# Side-chain swaps in a minibinder against a Chloroflexota DNA ligase domain protein

The starting design was a 74-residue minibinder with two helices joined by a loop. Its target was a DNA ligase ATP-dependent N-terminal domain-containing protein from a Chloroflexota bacterium, of which the sequence below may be one domain.

Target: MEALARTGEAIRATSSKLLKTRLLGEYFAGLDDETLPLAAVFFTARPFADRDQRKLNLGYAVIRNAVCELAGVDEDALGESYMRHSDVGDVIEEVLEGRTHPRPTSLRDVHATFIRIYEQRTVKKKTEALRELLDRLTPREAKYVGKILTGDLRIGLRAGLVEDCAPGVEPCARPSFA

Starting design: QLSEEEREEKQKQELKIMLDEFEAGAKIAEAIVTEHREDGDSNEDSEAEAIRLAANLLLRFVRFFNRKIAELFQ

Co-folded model of the target and the binder:
């Protein structure tokens, strides 16, 4: 997960489309074969392939509650952070700083956790599973999990990779974690 | 044990997922080439590099999915 998050940040940090494409190509060139399809799907801002019948359908309430519980903050603190960043992923990174217990986490581990979240029957249990995932991640990695879950990478790649937000979860101009 | 119909349905679903994963990989390879063309600094050396990166990526996806399809029907 670290290499994906690092690559996303490097792509976001440049205005050169040439450098963006090289960074993307070099990232994929360094992956093992089993990671290729997961990384491809995640870079299209989705937790699962489109024809996968497993839909997470996480509302902002699940993401909000997991982040608030882990960071020890309330919704007002998230709202204040969102006014500064206008990006849910940047909010997650900011509020989780110093609040997680990072361990090496693969894309396969992240995907397996998305499956586990799908399998939970209640919003509470989905929140617990997401919180447990985010706690194993650096704040930067958690930012990119949040971007994947909300369907919005916002890294400045338009052609072929970024369609509009996935149906069911739409990043709004104002954080309404209702 | 799964019935023969259940196994065939599971195989169909896995193939559909593989198609979507391949399409995601193809979008990335396309972006490597198309984002490069839209940059005003492109030249012969940078274009050749973009084509090589995209081609190598596509080859890896083809090899991966050929192996996965073979495993699926074992």
């Amino acid at each position: 997960m670290e290499a994906l998050a690092r690559t996303g940040e490097a792509i976001r940090a440049t205005s050169s489309k040439l450098l963006k494409t090289r960074l993307l190509g070099e990232y994929f060139a360094g992956l093992d074969d089993e990671t290729l399809p997961l990384a491809a799907v995640f870079f299209t801002a989705r937790p699962f392939a489109d024809r996968d019948q497993r839909k997470l359908n996480l509302g902002y309430a699940v993401i909000r509650n997991a982040v608030c519980e882990l960071a020890g903050v309330d919704e007002d603190a998230l709202g204040e952070s969102y006014m500064r960043h206008s990006d849910v992923g940047d909010v997650i990174e900011e509020v989780l700083e110093g609040r997680t217990h990072p361990r090496p986490t693969s894309l396969r581990d992240v995907h397996a956790t998305f499956i586990r979240i799908y399998e939970q029957r209640t919003v509470k249990k989905k929140t617990e599973a997401l919180r447990e995932l985010l706690d194993r991640l650096t704040p930067r990695e958690a930012k990119y999990v949040g971007k994947i879950l909300t369907g919005d990478l916002r890294i400045g790649l338009r052609a072929g990779l970024v369609e509009d937000c996935a149906p069911g979860v739409e990043p709004c101009a104002r954080p309404s974690f209702a | 044990q799964l019935s023969e119909e259940e196994r065939e349905e599971k195989q169909k679903q896995e193939l559909k997922i593989m198609l979507d994963e391949f399409e995601a990989g193809a979008k990335i390879a396309e972006a490597i080439v198309t984002e490069h063309r839209e940059d005003g600094d492109s030249n012969e050396d940078s274009e050749a590099e973009a084509i090589r990166l995209a081609a190598n990526l596509l080859l890896r996806f083809v090899r991966f999915f050929n192996r996965k399809i073979a495993e699926l029907f074992q």

The binder's first helix ran from target R51, across a largely nonpolar surface around target L24, F28 and A40, to target T21 and L157. Its loop met target K17 and L18, and its second helix lay along target F28 to P37. All structures were computed, and every effect on binding was a prediction drawn from the modelled interface, not a measurement. Each mutant was compared with the parent sequence, meaning the best design up to that point.

## The loop and its flanking helices

The first mutant changed R to G at position 37, near the end of the first helix, where the arginine had no stable contact with the target. The complex was predicted to form more readily, and the swap was kept. Glycine made no contact either, but binder E35 gained a salt bridge to target K17 and binder E49 one to target R22, while some nearby contacts were lost. The flexible glycine may have helped the chain turn into the loop.

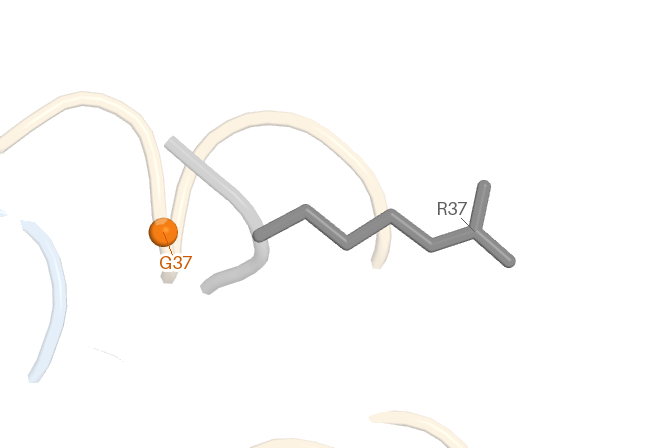
R to G at position 37, with no target residue near enough to draw; close-ups show old side chains in gray, new ones in orange and target residues in blue. Only one of the repeated predictions is pictured each time, with dashes for its possible hydrogen bonds; some don't hold up in repeat predictions, and the text doesn't count them.

The next mutant combined E to Y at position 35, S to V at 42 and F to Y at 64. Binder E35 had paired with target K17 and hydrogen-bonded to the target R158 backbone, S42 had grazed target L18, and F64 had covered target D33, E34 and P37. The predicted grip loosened. Y35 lay against target K17, T21 and L157 and bonded to the L157 backbone, V42 lost contact, and Y64 retained only target P37. The missing salt bridge was a plausible cause, although no swap was isolated.

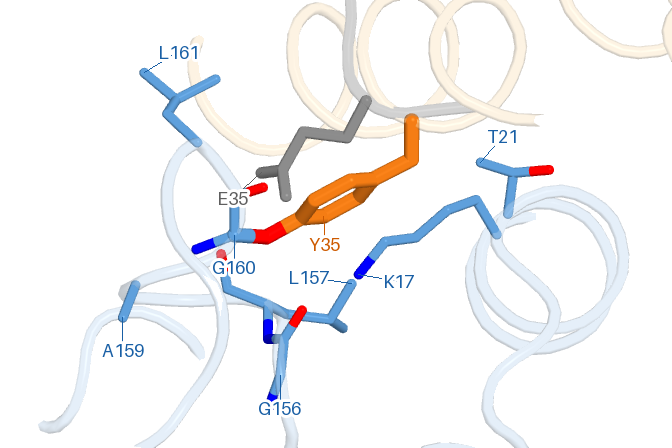
E to Y at position 35, beside target K17, T21 and L157.

D to T at position 39 was tested with E to A at 49 and R to Q at 60. Binder D39 had hydrogen-bonded to the target K17 backbone, and E49 had paired with target R22. Binder R60 had formed a salt bridge with target D33 and bonded to the backbone of target F28 and L31. This mutant was predicted to bind far less strongly, and it could not be placed reliably on the target. Removing these charged anchors together probably cost too much.

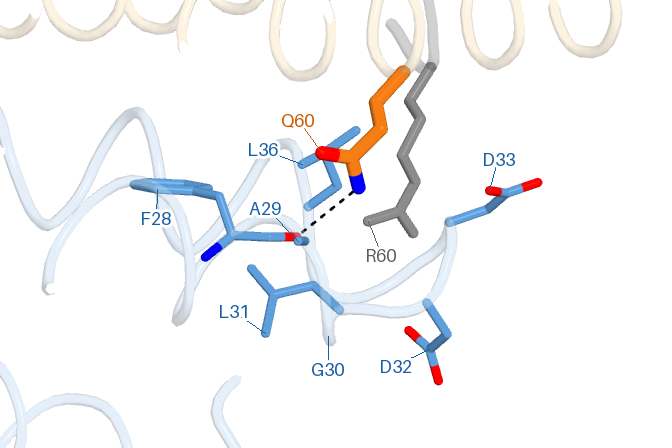
R to Q at position 60, among target F28, L31, D33 and L36.

## The central surface and its borders

Another mutant carried I to A at position 28, L to V at 57 and R to A at 60. Binder I28 had rested on target L24, F28 and A40, L57 on target F28, and R60 had held target D33 and the nearby backbone. The complex was expected to form far less readily, and no dependable arrangement emerged. Every swap shortened a side chain around target F28, which probably left that area poorly covered.

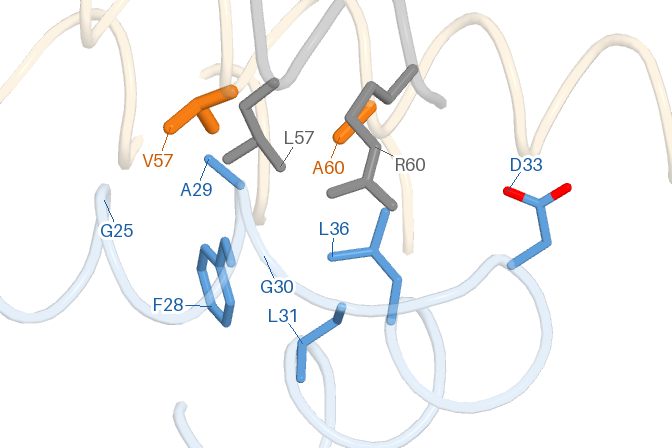
R to A at position 60 and L to V at 57, near target F28, L31 and D33.

A to G at position 24 removed a methyl group that had sat against target A40 and V41. The modelled grip loosened sharply, leaving the binder's placement uncertain. Glycine probably both left a gap and destabilized the middle of the helix.

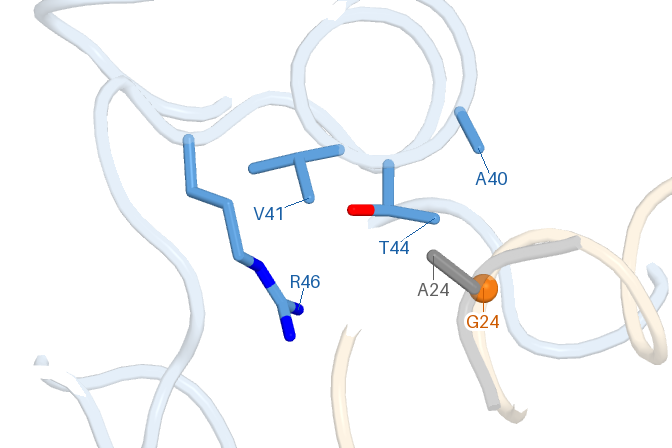
A to G at position 24, facing target A40, V41 and T44.

H to L at position 36 replaced a ring that had touched target L18 and T21. The mutant was predicted to bind less strongly. Leucine reached only target L18, and binder D39 lost its hydrogen bond to the target K17 backbone. Histidine apparently fitted this partly polar edge better and helped position the loop.

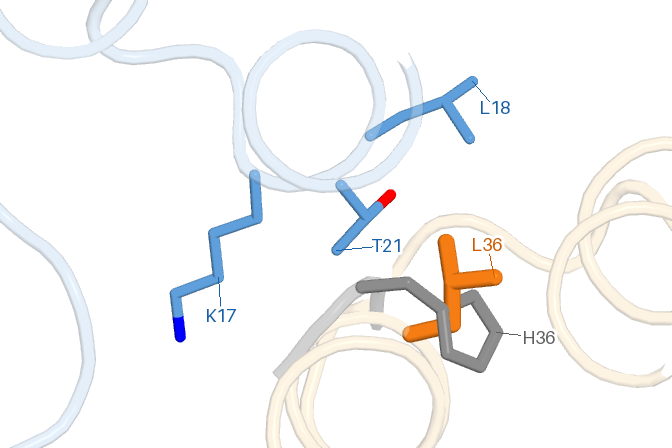
H to L at position 36, beside target K17, L18 and T21.

Q to Y at position 13 altered a residue that had only brushed target R51 and D52. The complex was predicted to form about as readily, so the parent sequence was retained. Tyrosine hydrogen-bonded to target D52 and the Q53 backbone. At this outer edge, such bonds may merely have replaced bonds to water.

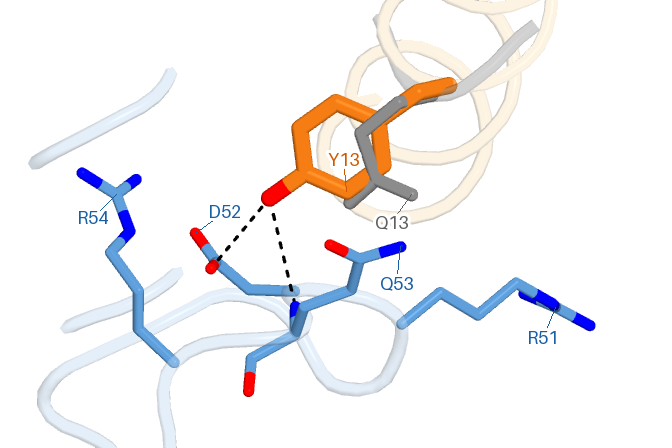
Q to Y at position 13, near target R51, D52 and Q53.

I to Q at position 32 changed a side chain in light contact with target T21, L24 and G25. The computed grip loosened greatly, and the model offered no trustworthy placement. Despite its sparse contacts, isoleucine probably filled a sheltered space where a polar amide would lack partners.

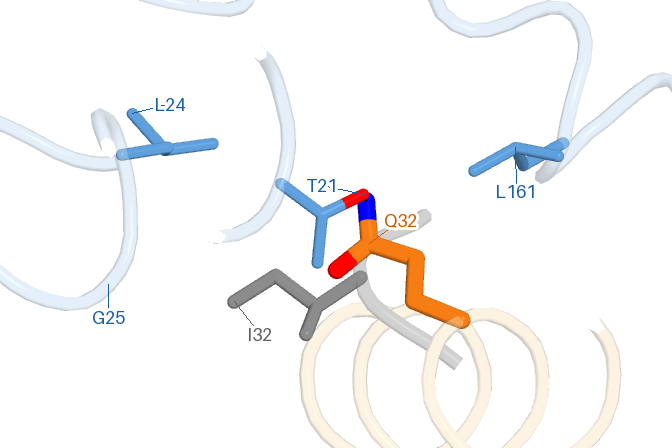
I to Q at position 32, facing target T21, L24, G25 and L161.

## Peripheral contacts and the target P37 patch

D to A at position 39 removed the loop carboxylate that had lain against target K17 and bonded to its backbone. The mutant was predicted to bind far less strongly. Alanine scarcely reached target K17, binder H36 left target T21, and binder E49 lost its salt bridge to target R22. Aspartate probably capped the start of the target helix and held this end of the binder in place, consistent with the earlier threonine-containing mutant.

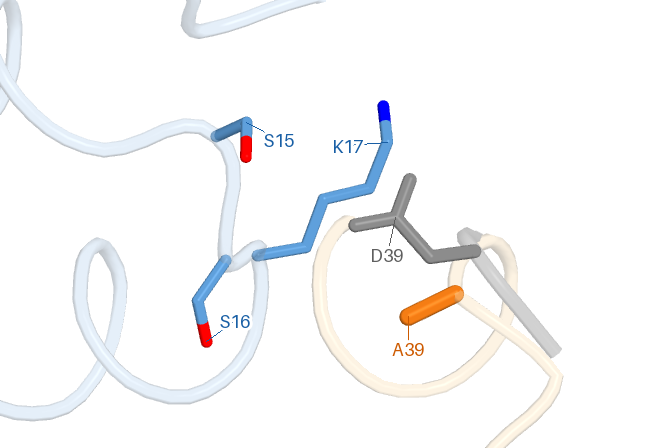
D to A at position 39, next to target S15, S16 and K17.

F to M at position 61 replaced a ring that had contacted target L36, P37 and A40. The complex was predicted to form more readily, and this mutant became the parent sequence. Methionine touched only target L36, but binder L53 gained contact with target E26 and binder R63 paired with target D33. The slimmer, flexible side chain may have let the second helix settle better.

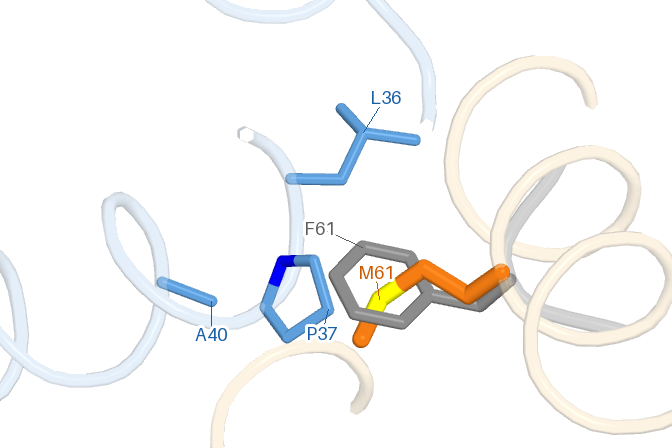
F to M at position 61, against target L36, P37 and A40.

E to I at position 21 was combined with A to Q at 24 and L to M at 53. Binder E21 had touched target P37, A24 target A40 and V41, and L53 target G25 and E26. The predicted grip loosened markedly. I21 added target V41, Q24 traded target V41 for T44, and M53 kept the leucine's partners. Farther along, binder E35 lost its links to target K17, L157 and R158. Crowding at position 24 may have displaced the helix, but the swaps were not separated.

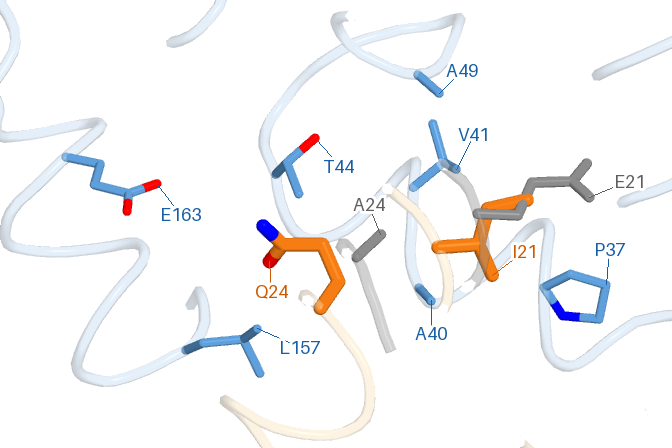
A to Q at position 24 and E to I at 21, near target P37, A40, V41 and T44.

F to L at position 65 shrank a side chain that had leaned on target P37. The mutant was expected to bind about as strongly and was not carried forward. Leucine made no lasting contact, and binder R63 lost its salt bridge to target D33, suggesting that these outer contacts contributed little.

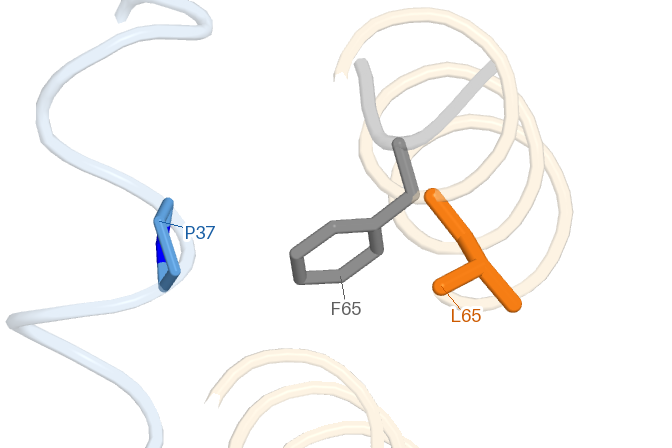
F to L at position 65, near target P37.

## The first helix and the surface around target G25

I to H at position 28 put a polar ring where isoleucine had met target L24, F28 and A40. The complex was predicted to form less readily. Histidine gave up target L24, reached target F43 and hydrogen-bonded to the target A40 backbone, while binder E38 lost its salt bridge to target K17. The new bond probably did not repay burying a polar group in a nonpolar pocket.

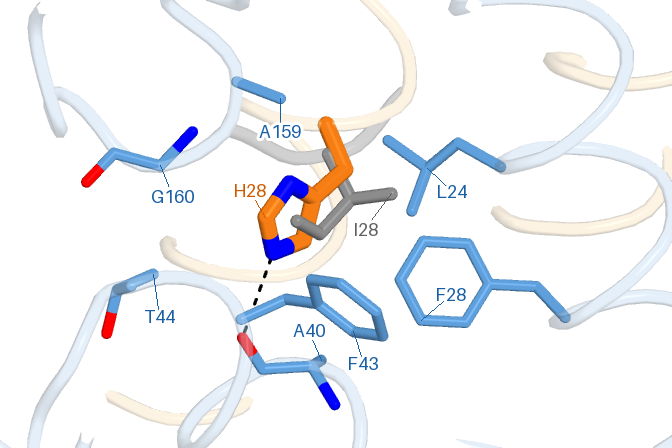
I to H at position 28, among target L24, F28, A40 and F43.

E to L at position 35 came with N to H at 56 and R to H at 63. Binder E35 had paired with target K17 and bonded to the backbone of target R158 and A159. Binder N56 had skimmed target A29, and R63 had paired with target D33. The modelled grip loosened. L35 touched only target K17 and K20, and neither new histidine held a contact. As with tyrosine, loss of the acid at position 35 was a likely but unisolated cause.

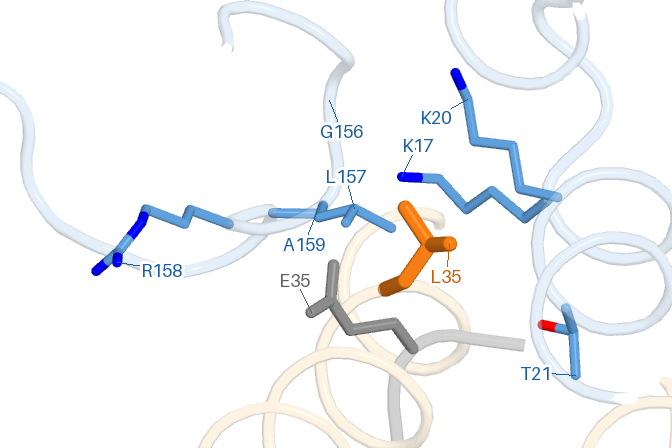
E to L at position 35, near target K17, K20, L157 and R158.

A further mutant joined T to N at position 34, L to H at 53 and F to H at 64. Binder T34 had made no consistent contact, L53 had lain over target G25 and E26, and F64 over target D33, E34 and P37. It was predicted to bind more strongly, and all three swaps entered the parent sequence. N34 remained out of contact, H53 kept the leucine's partners, and H64 touched target E34 and P37. Polar rings may have suited these acidic rims, but the contacts did not explain the gain or show which swap produced it.

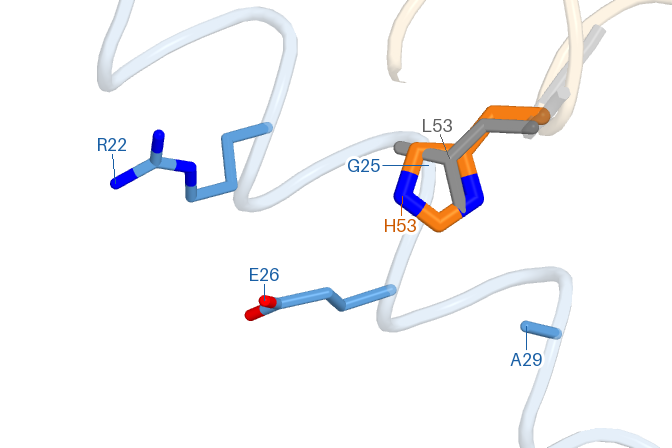
L to H at position 53, beside target R22, G25, E26 and A29.

K to D at position 16 reversed the charge of a residue at the fringe of target R51. The complex was predicted to form less readily. Aspartate lay against target R51 without forming a salt bridge, and binder I17 gained contact with target D52. These contacts did not account for the decline, although aspartate's poor helix-forming tendency may have contributed.

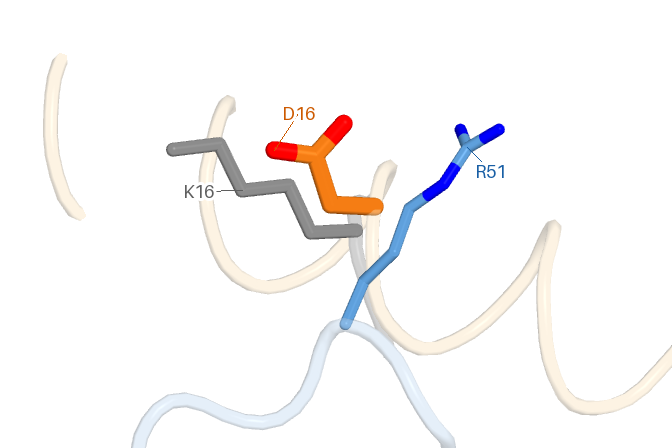
K to D at position 16, beside target R51.

A to E at position 31 enlarged a residue that had lightly touched target T21 and A159. The predicted grip loosened greatly. Glutamate reached target L24, L157 and R158 and bonded to the R158 backbone, while binder E35 lost that same bond and binder H36 lost its backbone bond to target L18. The new acid apparently competed with binder E35 and forced a charge into a tight space.

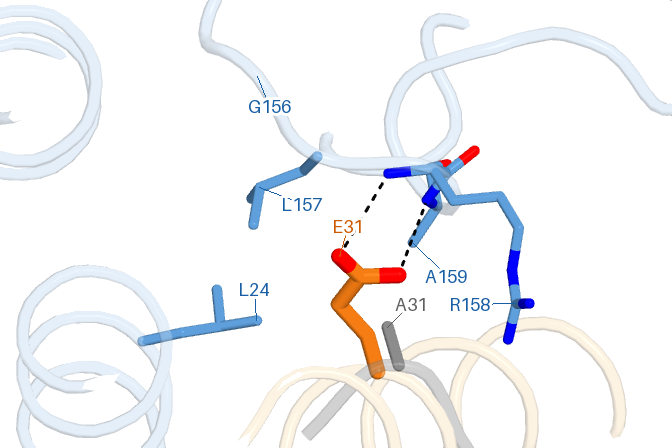
A to E at position 31, near target L24, L157, R158 and A159.

H to I at position 53 replaced the ring lying over target G25 and E26. The mutant was predicted to bind far less strongly. Isoleucine contacted target T21 and R22 instead, binder H36 lost its backbone bond to target L18, and binder E38 parted from target K17. Leucine, methionine and histidine had all reached target G25 and E26, so isoleucine's branching close to the backbone was a likelier problem than its nonpolar character.

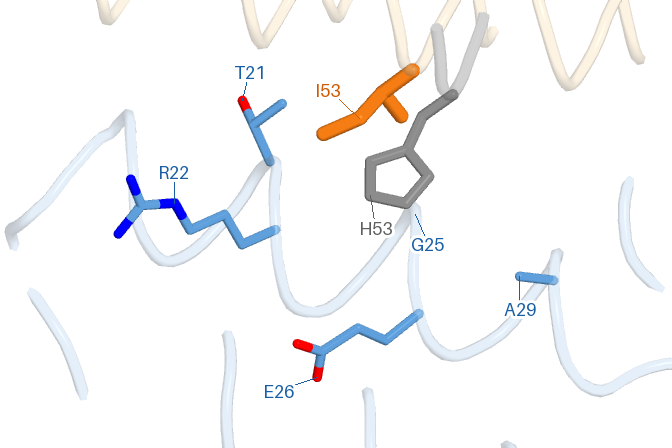
H to I at position 53, near target T21, R22, G25 and E26.

## The final interface

The best design carried N34, G37, H53, M61 and H64. It was predicted to bind far more strongly than the starting design, with a confidently modelled interface.

Final design: QLSEEEREEKQKQELKIMLDEFEAGAKIAEAIVNEHGEDGDSNEDSEAEAIRHAANLLLRMVRHFNRKIAELFQ

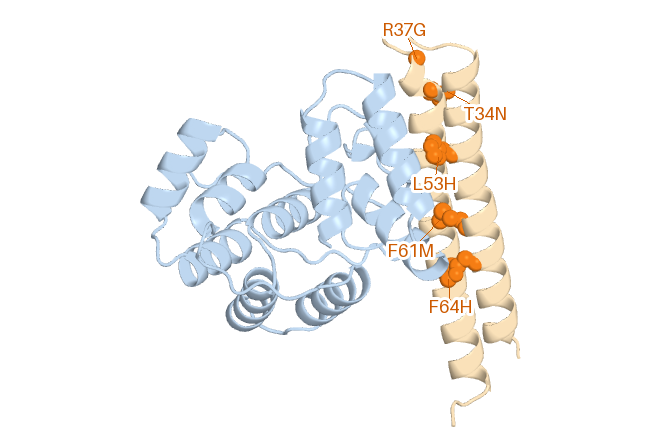
The whole final complex, with the target in pale blue, the binder in pale orange and side chains that differ from the start as orange spheres.

At the center, the predictions favored nonpolar side chains of matched size: binder A24 against target A40 and V41, I28 and I32 around target L24, a small A31, and flexible M61 on target L36 and P37. Near target K17 and L18, they favored binder D39 for backbone hydrogen bonding, H36 for fit and G37 for the turn.

Support for binder E35 facing target K17, E49 facing target R22, L57 on target F28 and R60 facing target D33 came only from combined swaps, as did support for histidines at 53 and 64. The predictions argued against glycine at binder position 24, polar groups at 28 and 32, acids at 16 and 31, and isoleucine at 53. New contacts alone did not ensure better predicted binding, especially when those around target K17, L18 and R158 were disturbed.